Student: The target is a bacterial Activator of Hsp90 ATPase homologue 1/2-like C-terminal domain-containing protein: MTASSPGTVRLHRVLRAPAERIYRAFLDGDAMAKWLPPHGFTGKVHEMDARVGGVYRMSFTNFGTGSSHAFGGTFLELIPNEKLRYNDRFDDPNLPGVMETTVTLKPVMTGTEVHIEQSGIPAAIPVEFCYLGWQESLQLLAQLVEPNIPDNV

The starting nanobody, numbered sequentially, is: EVQLVESGGGLVKPGGSLRLSCAASGFTDENVIMAWFRQAPGKEREFVSAISWGGITHYADSVKGRFTISRDNAKNSLYLQMNSLRAEDTAVYYCAAAKKLGPGPEYAYWGQGTLVTVSS

Co-folded model of the target and the binder:
Amino acid sequence: MTASSPGTVRLHRVLRAPAERIYRAFLDGDAMAKWLPPHGFTGKVHEMDARVGGVYRMSFTNFGTGSSHAFGGTFLELIPNEKLRYNDRFDDPNLPGVMETTVTLKPVMTGTEVHIEQSGIPAAIPVEFCYLGWQESLQLLAQLVEPNIPDNV
Amino acid sequence: EVQLVESGGGLVKPGGSLRLSCAASGFTDENVIMAWFRQAPGKEREFVSAISWGGITHYADSVKGRFTISRDNAKNSLYLQMNSLRAEDTAVYYCAAAKKLGPGPEYAYWGQGTLVTVSS
Repeated sequence: MTASSPGTVRLHRVLRAPAERIYRAFLDGDAMAKWLPPHGFTGKVHEMDARVGGVYRMSFTNFGTGSSHAFGGTFLELIPNEKLRYNDRFDDPNLPGVMETTVTLKPVMTGTEVHIEQSGIPAAIPVEFCYLGWQESLQLLAQLVEPNIPDNV
Repeated sequence: EVQLVESGGGLVKPGGSLRLSCAASGFTDENVIMAWFRQAPGKEREFVSAISWGGITHYADSVKGRFTISRDNAKNSLYLQMNSLRAEDTAVYYCAAAKKLGPGPEYAYWGQGTLVTVSS
């Protein structure tokens, strides 16, 4: 019996926002709690030490059932406004291994080109679900970073 | 308990159409990505199409333009409209659903499958 290889997803999207705003949204706990949880979940950041070797911890809570799950990892590479690389793992022992995510930001005429590569995806998870999960999160990220809303009261 | 039940499979001639349905139960939230996979005799299971809760779709190249995925979020139901069917579309079609566990990766649930046979 041959064990399946871990999966990898790659995606690319242009967001109409400066690279600084997008970079900050990946490292700001309040921002992450807004854009990363899927519809129907709340997010809570328990730890965010945004430096190389620093750790983050986050949980998603199903708003309808109250069920919660946690994940976290370590920042491996942080290049301001250009690149983030971090690892993570699930708390669920049925999803073993360490995943690695690399986010690369490149300014372009209409905004910022965002490239995401996530590797080490447990073989039990079809990579197409990860692809759509990221696409959904990136829609929420766009809603956070693309508007310019004045502070008038 | 999550349950996925497919229906609508059958025998159809090449060039014909079928509509598959999948009823999902046991989910209490609306944030479920749903998909169709298929497995032909002697081959590995392959991806056909997926749709997010918000309506974002993805198709395998082999079915683009011929198959249309849709969902009814109020009923937790998934559909696959299959047009211009070919012999190579013959397979057991599986409904799958995923719950998001973190950025990207998701836990998957599978149905028992429904047989589609495309033959003269």

Tutor: Every structure and outcome here comes from prediction, not measurement.

Student: The first step is N31W in CDR1. Binder Asn31 rests against target Pro38, His39 and Phe41 and hydrogen-bonds to the His39 backbone. What happens?

Tutor: Predicted binding is essentially unchanged, so the parent sequence stays. The tryptophan finds no stable partner, but binder Val32 meets target Pro38 and Phe41, perhaps compensating.

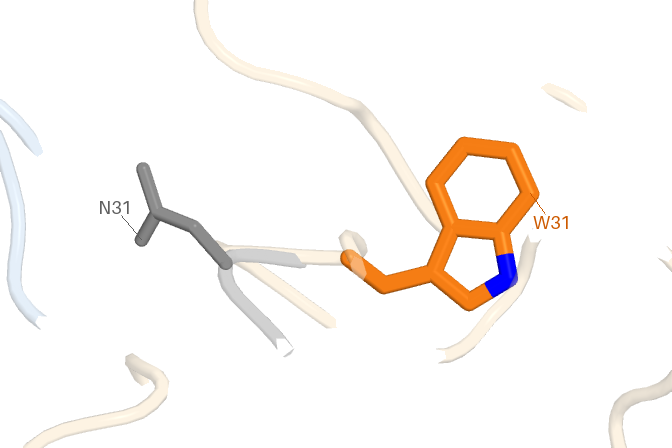
N31W, with the old binder overlaid on the new pose, is shown with the old side chain gray and the new orange; target residues, elsewhere blue, are too distant to draw. Here and below, any dashes link polar atoms that lie close in one sampled model; the text follows the consensus of the predictions, so the two can differ.

Student: What about A50D, K100R and P103A? Binder Ala50 touches target Leu132, Lys100 hydrogen-bonds to target Gly133 and Ser137, and Pro103 contacts target Leu36, Phe71 and Trp134.

Tutor: Predicted binding is greatly reduced. No reliable pose emerges, so contacts cannot tell us which swap is responsible.

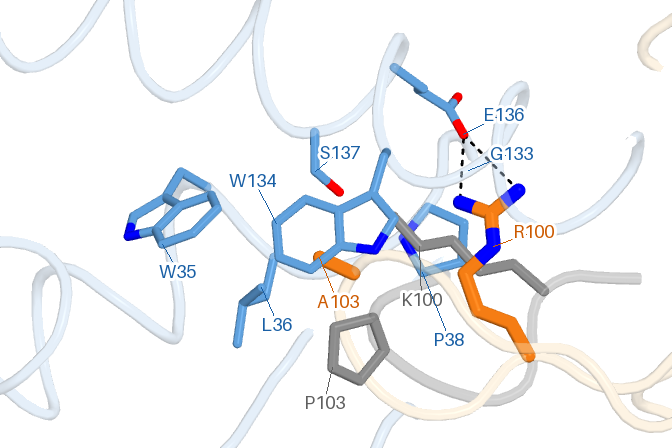
K100R and P103A are shown with target Leu36, Trp134 and Ser137.

Student: And P103N alone, replacing that CDR3 proline beside target Leu36, Phe71 and Trp134?

Tutor: It is expected to enhance affinity and enters the parent sequence. The asparagine hydrogen-bonds to target Asp88, and its backbone to target Gln118. It probably satisfies polar groups within an otherwise greasy pocket.

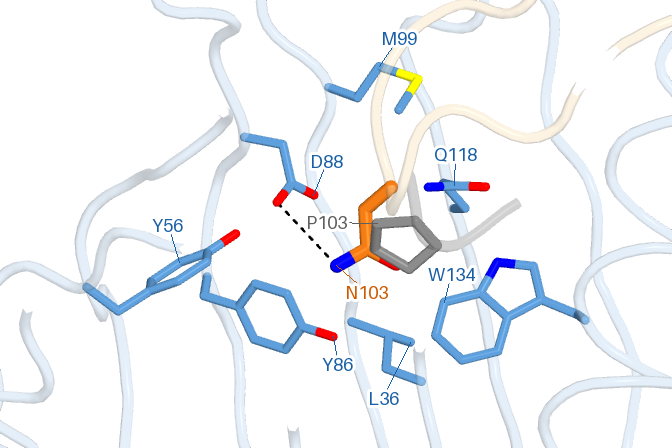
P103N is shown with target Asp88, Gln118 and Trp134.

Student: Next come T28A, A96V and P105E. Binder Thr28 grazes target Asn62 and Thr65, Ala96 touches target Phe129, and Pro105 lies against target Phe90 and Ile125.

Tutor: These should reduce predicted affinity sharply. The alanine and valine change few contacts. The glutamate hydrogen-bonds to target Gln118 but approaches target Asp88, so charge repulsion is a plausible, unisolated cause.

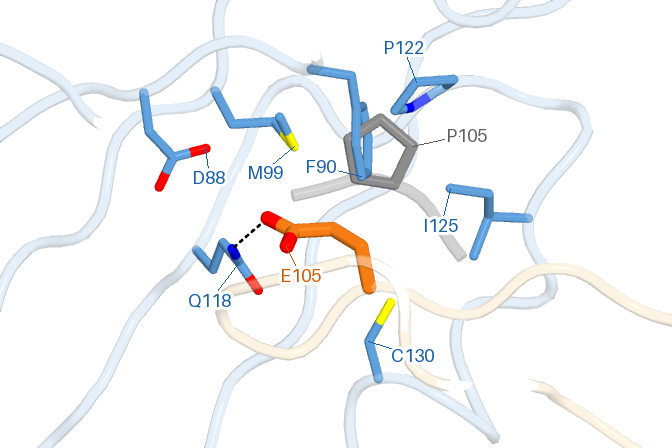
P105E is shown among target Asp88, Phe90, Gln118 and Ile125.

Student: How about N103F and Y107W? Binder Asn103 bonds to target Asp88, and Tyr107 touches target Leu95.

Tutor: Predicted binding is reduced. The tryptophan keeps that leucine contact. The phenylalanine reaches target Met32, Leu36, Phe71 and Trp134 but cannot hydrogen-bond to Asp88. Extra packing may not repay covering a carboxylate without a partner.

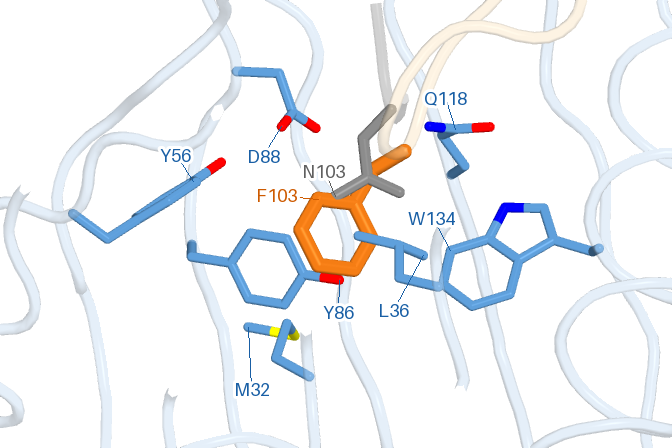
N103F is shown with target Met32, Leu36, Asp88 and Trp134.

Student: What of D29F, A98N and E106Q? Binder Asp29 brushes target Phe41 and Asn62, Ala98 sits against target Phe129, and Glu106 skims target Ile125.

Tutor: Expected affinity is much reduced. The phenylalanine and glutamine hold no lasting contacts, and binder Asn31 loses its bond to target His39. The new asparagine puts an amide against target Phe129, possibly a poor substitute for a methyl group.

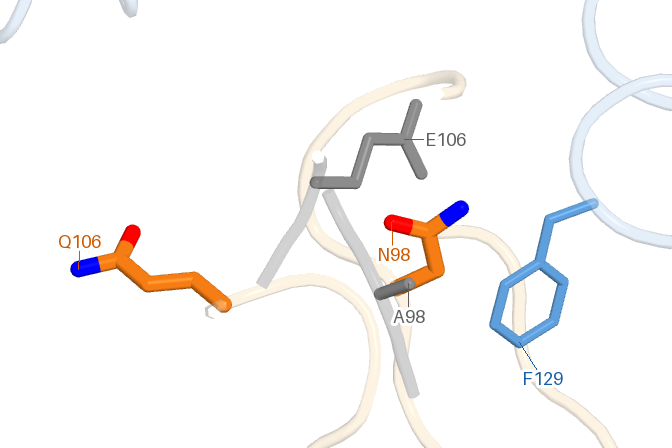
E106Q and A98N are shown with target Phe129, the old binder overlaid on the new pose.

Student: Suppose the swaps are A98I and Y107S, whose old residues touch target Phe129 and Leu95, respectively.

Tutor: Predicted binding is strongly reduced, with no trustworthy pose. Crowding by isoleucine or loss of the tyrosine ring could contribute, but both are guesses.

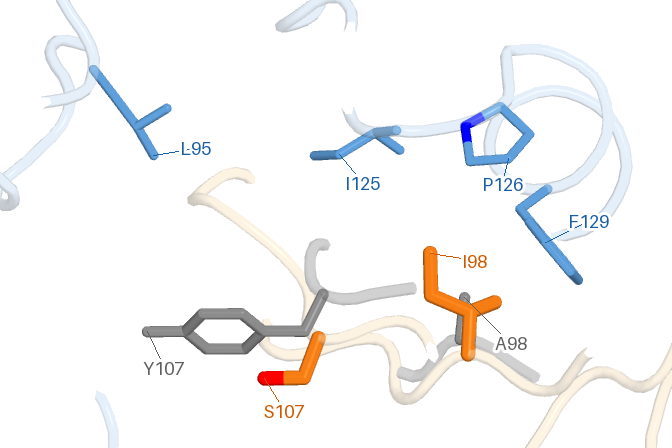
A98I and Y107S are shown with target Leu95 and Phe129.

Student: And M34L, G102R and G104K? Contacts here are faint: binder Met34 with target Phe129, Gly102 with target Phe60, His69 and Phe71, and Gly104 with target Phe90 and Met99.

Tutor: Predicted binding is about unchanged, and none is kept. Only the arginine touches the target, lightly, at Phe90 and Asp91. Binder Lys100 gains a salt bridge to target Glu136, perhaps offsetting lost hydrogen bonds.

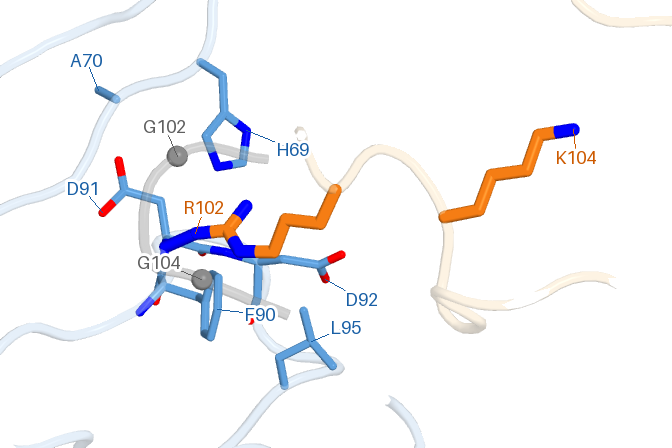
G102R and G104K are shown with target His69, Phe90 and Asp91, the old binder overlaid on the new pose.

Student: What does N31Y do? Binder Asn31 still contacts target Pro38, His39 and Phe41.

Tutor: It is expected to reduce affinity. The tyrosine makes no stable contact, and several CDR3 contacts disappear. Tryptophan was tolerated here in another parent sequence, so bulk alone doesn't explain this.

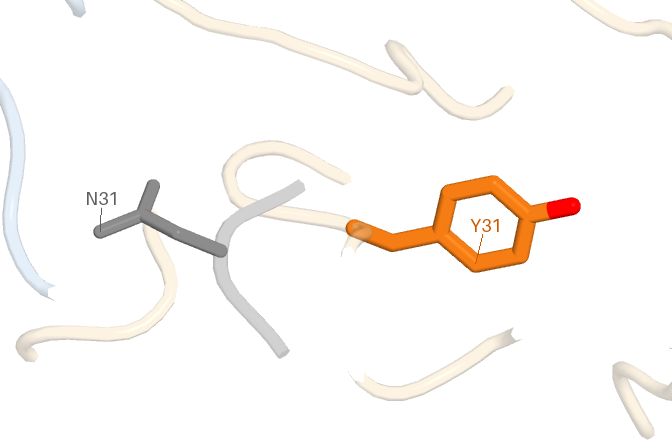
N31Y is shown with the old binder overlaid on the new pose and no target residue near enough to draw.

Student: Then G104A, where binder Gly104 only grazes target Phe90 and Met99?

Tutor: Predicted binding is improved, and the swap is carried forward. The alanine settles against target Met99, while binder Pro105 gains target Phe129 and Glu106 gains target Phe90. The methyl group may fill a gap and steady the loop.

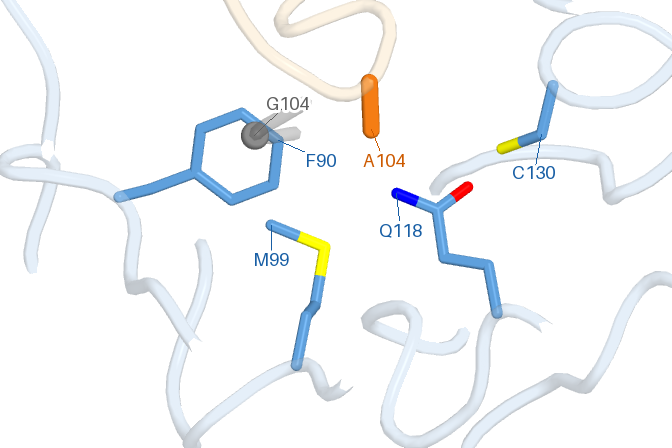
G104A is shown with target Phe90, Met99, Gln118 and Cys130.

Student: This step pairs H58A with K100M. Binder His58, in CDR2, touches target Tyr131 and Leu132, and Lys100 hydrogen-bonds to target Ser137.

Tutor: The pair is expected to enhance affinity, and both join the parent sequence. The alanine makes only light contact, the methionine lies against target Phe129, and binder Asn103 gains target Trp134. An uncharged chain may suit this hydrophobic surface, though either swap could be responsible.

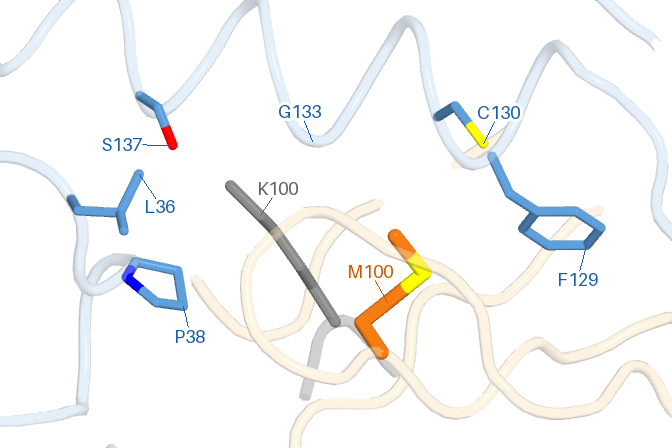
K100M is shown with target Phe129, Gly133 and Ser137.

Student: What about E30S, A104K and Y107K? Binder Glu30 brushes target Phe41, Ala104 touches target Asp88 and Met99, and Tyr107 now hydrogen-bonds to target Asp92.

Tutor: Predicted binding is improved, so all three are kept. Binder Ser30 and Lys107 hardly engage, but Lys104 forms a salt bridge with target Asp88 and runs alongside target Phe71 and Phe90. That pairing plausibly helps, though it isn't isolated. Context seems to matter, since lysine here found no steady partner alongside M34L and G102R.

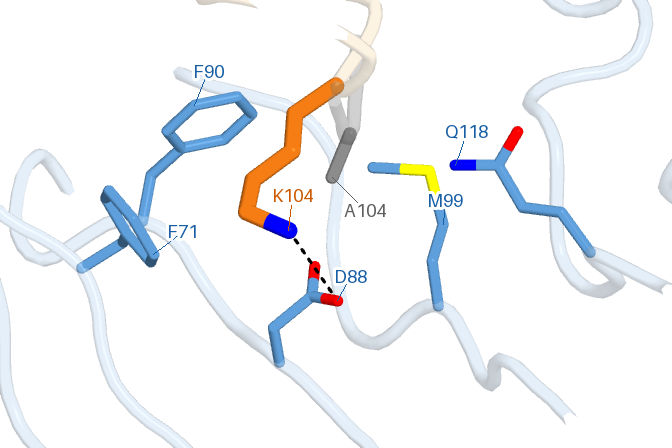
A104K is shown with target Phe71, Asp88 and Phe90.

Student: How do A98I and A108L fare? These binder alanines touch target Phe129 and Ile125, respectively.

Tutor: Together they are expected to reduce affinity. Both larger side chains contact target Phe129, while binder Met100 loses it and Leu101 loses target Phe71. The added bulk may displace existing packing.

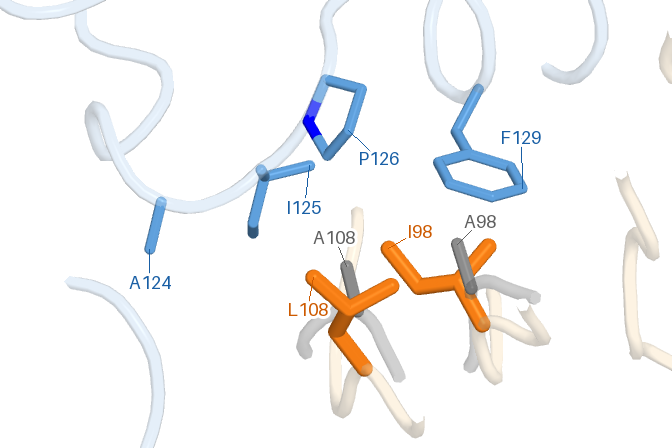
A108L and A98I are shown with target Ile125, Pro126 and Phe129.

Student: And A98F with L101F? Binder Ala98 meets target Phe129, while Leu101 nestles among target Phe60, His69, Phe71 and Phe90.

Tutor: Predicted binding is greatly reduced. The pose shifts, and although binder Phe98 still touches target Phe129, Phe101 trades target Phe71 and Phe90 for Phe41. One or both rings are probably too large.

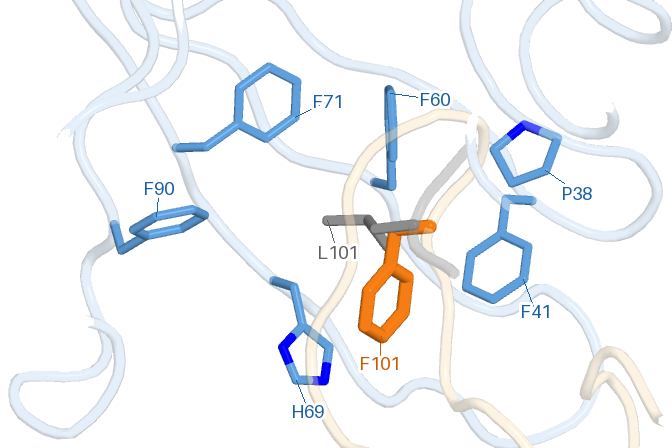
L101F is shown with target Phe41, Phe60, His69, Phe71 and Phe90.

Student: What follows from G102D? Binder Gly102 lightly touches target Pro38, Phe60 and Gly133.

Tutor: It is expected to reduce affinity severely. The aspartate lands among target Leu36, Phe60 and Phe71, near Asp88. Burying a charge close to a like charge is probably costly, and losing glycine's flexibility may add to that.

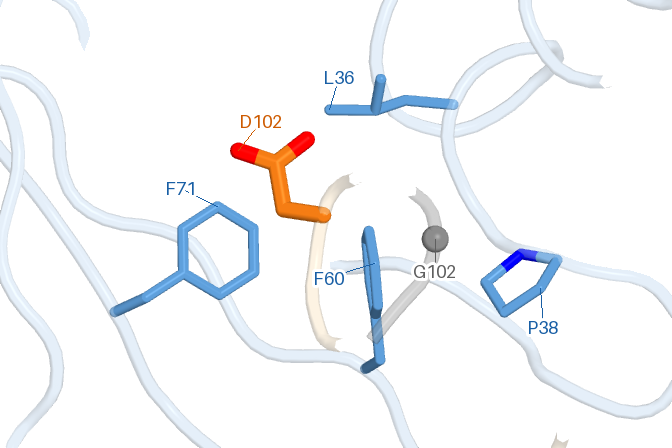
G102D is shown with target Leu36, Pro38, Phe60 and Phe71.

Student: And N31D, where binder Asn31 hydrogen-bonds to the backbone of target His39?

Tutor: Predicted binding is roughly unchanged, and the parent sequence stands. The aspartate loses that bond, touches target Pro38 and sits near target Glu136, apparently at little net cost.

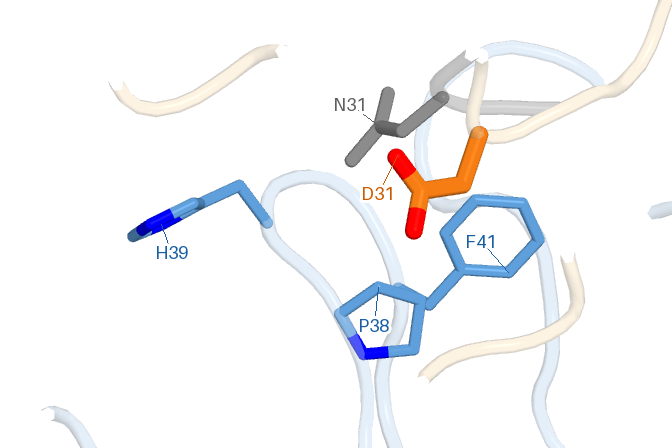
N31D is shown with target Pro38, His39 and Phe41.

Student: Which variant ranks highest overall?

Tutor: The one carrying E30S, H58A, K100M, P103N, G104K and Y107K. Its modelled interface is confident, and predicted binding is greatly improved over the start: EVQLVESGGGLVKPGGSLRLSCAASGFTDSNVIMAWFRQAPGKEREFVSAISWGGITAYADSVKGRFTISRDNAKNSLYLQMNSLRAEDTAVYYCAAAKMLGNKPEKAYWGQGTLVTVSS

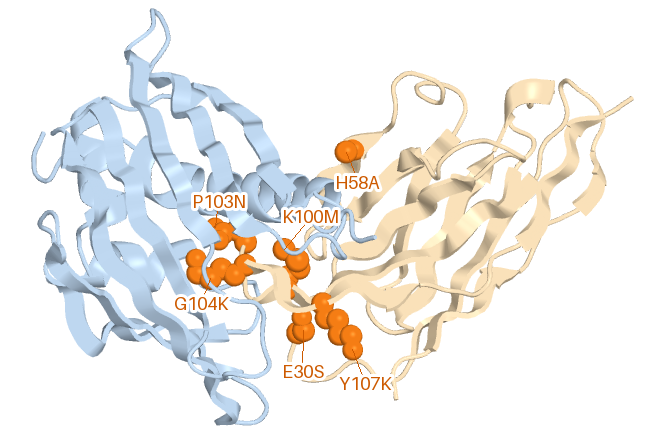
The final complex is shown with the target pale blue, the binder pale orange and side chains differing from the start as orange spheres.

Student: So what does this target want from a binder?

Tutor: The predictions favor a CDR3 that combines snug hydrophobic packing with specific polar partners. Binder Leu101 fits the target's aromatic cluster, Lys104 pairs with target Asp88, and Asn103 now hydrogen-bonds to target Ser137 and, through its backbone, Gln118. Binder Pro105 covers target Met99, Ile125 and Cys130.

Around target Phe129, they favor nonpolar binder residues: Ile33, Phe37 and Met100, with small alanines at 35, 96 and 98. Binder Asp29 and Ser52 add hydrogen bonds to target Asn62 and Glu136, respectively.

They disfavor acids at binder positions 102 and probably 105, near target Asp88, and tyrosine at 31. Variants that enlarge binder Ala98 or put phenylalanine at 101 or 103 also rank lower, though those swaps always come with others.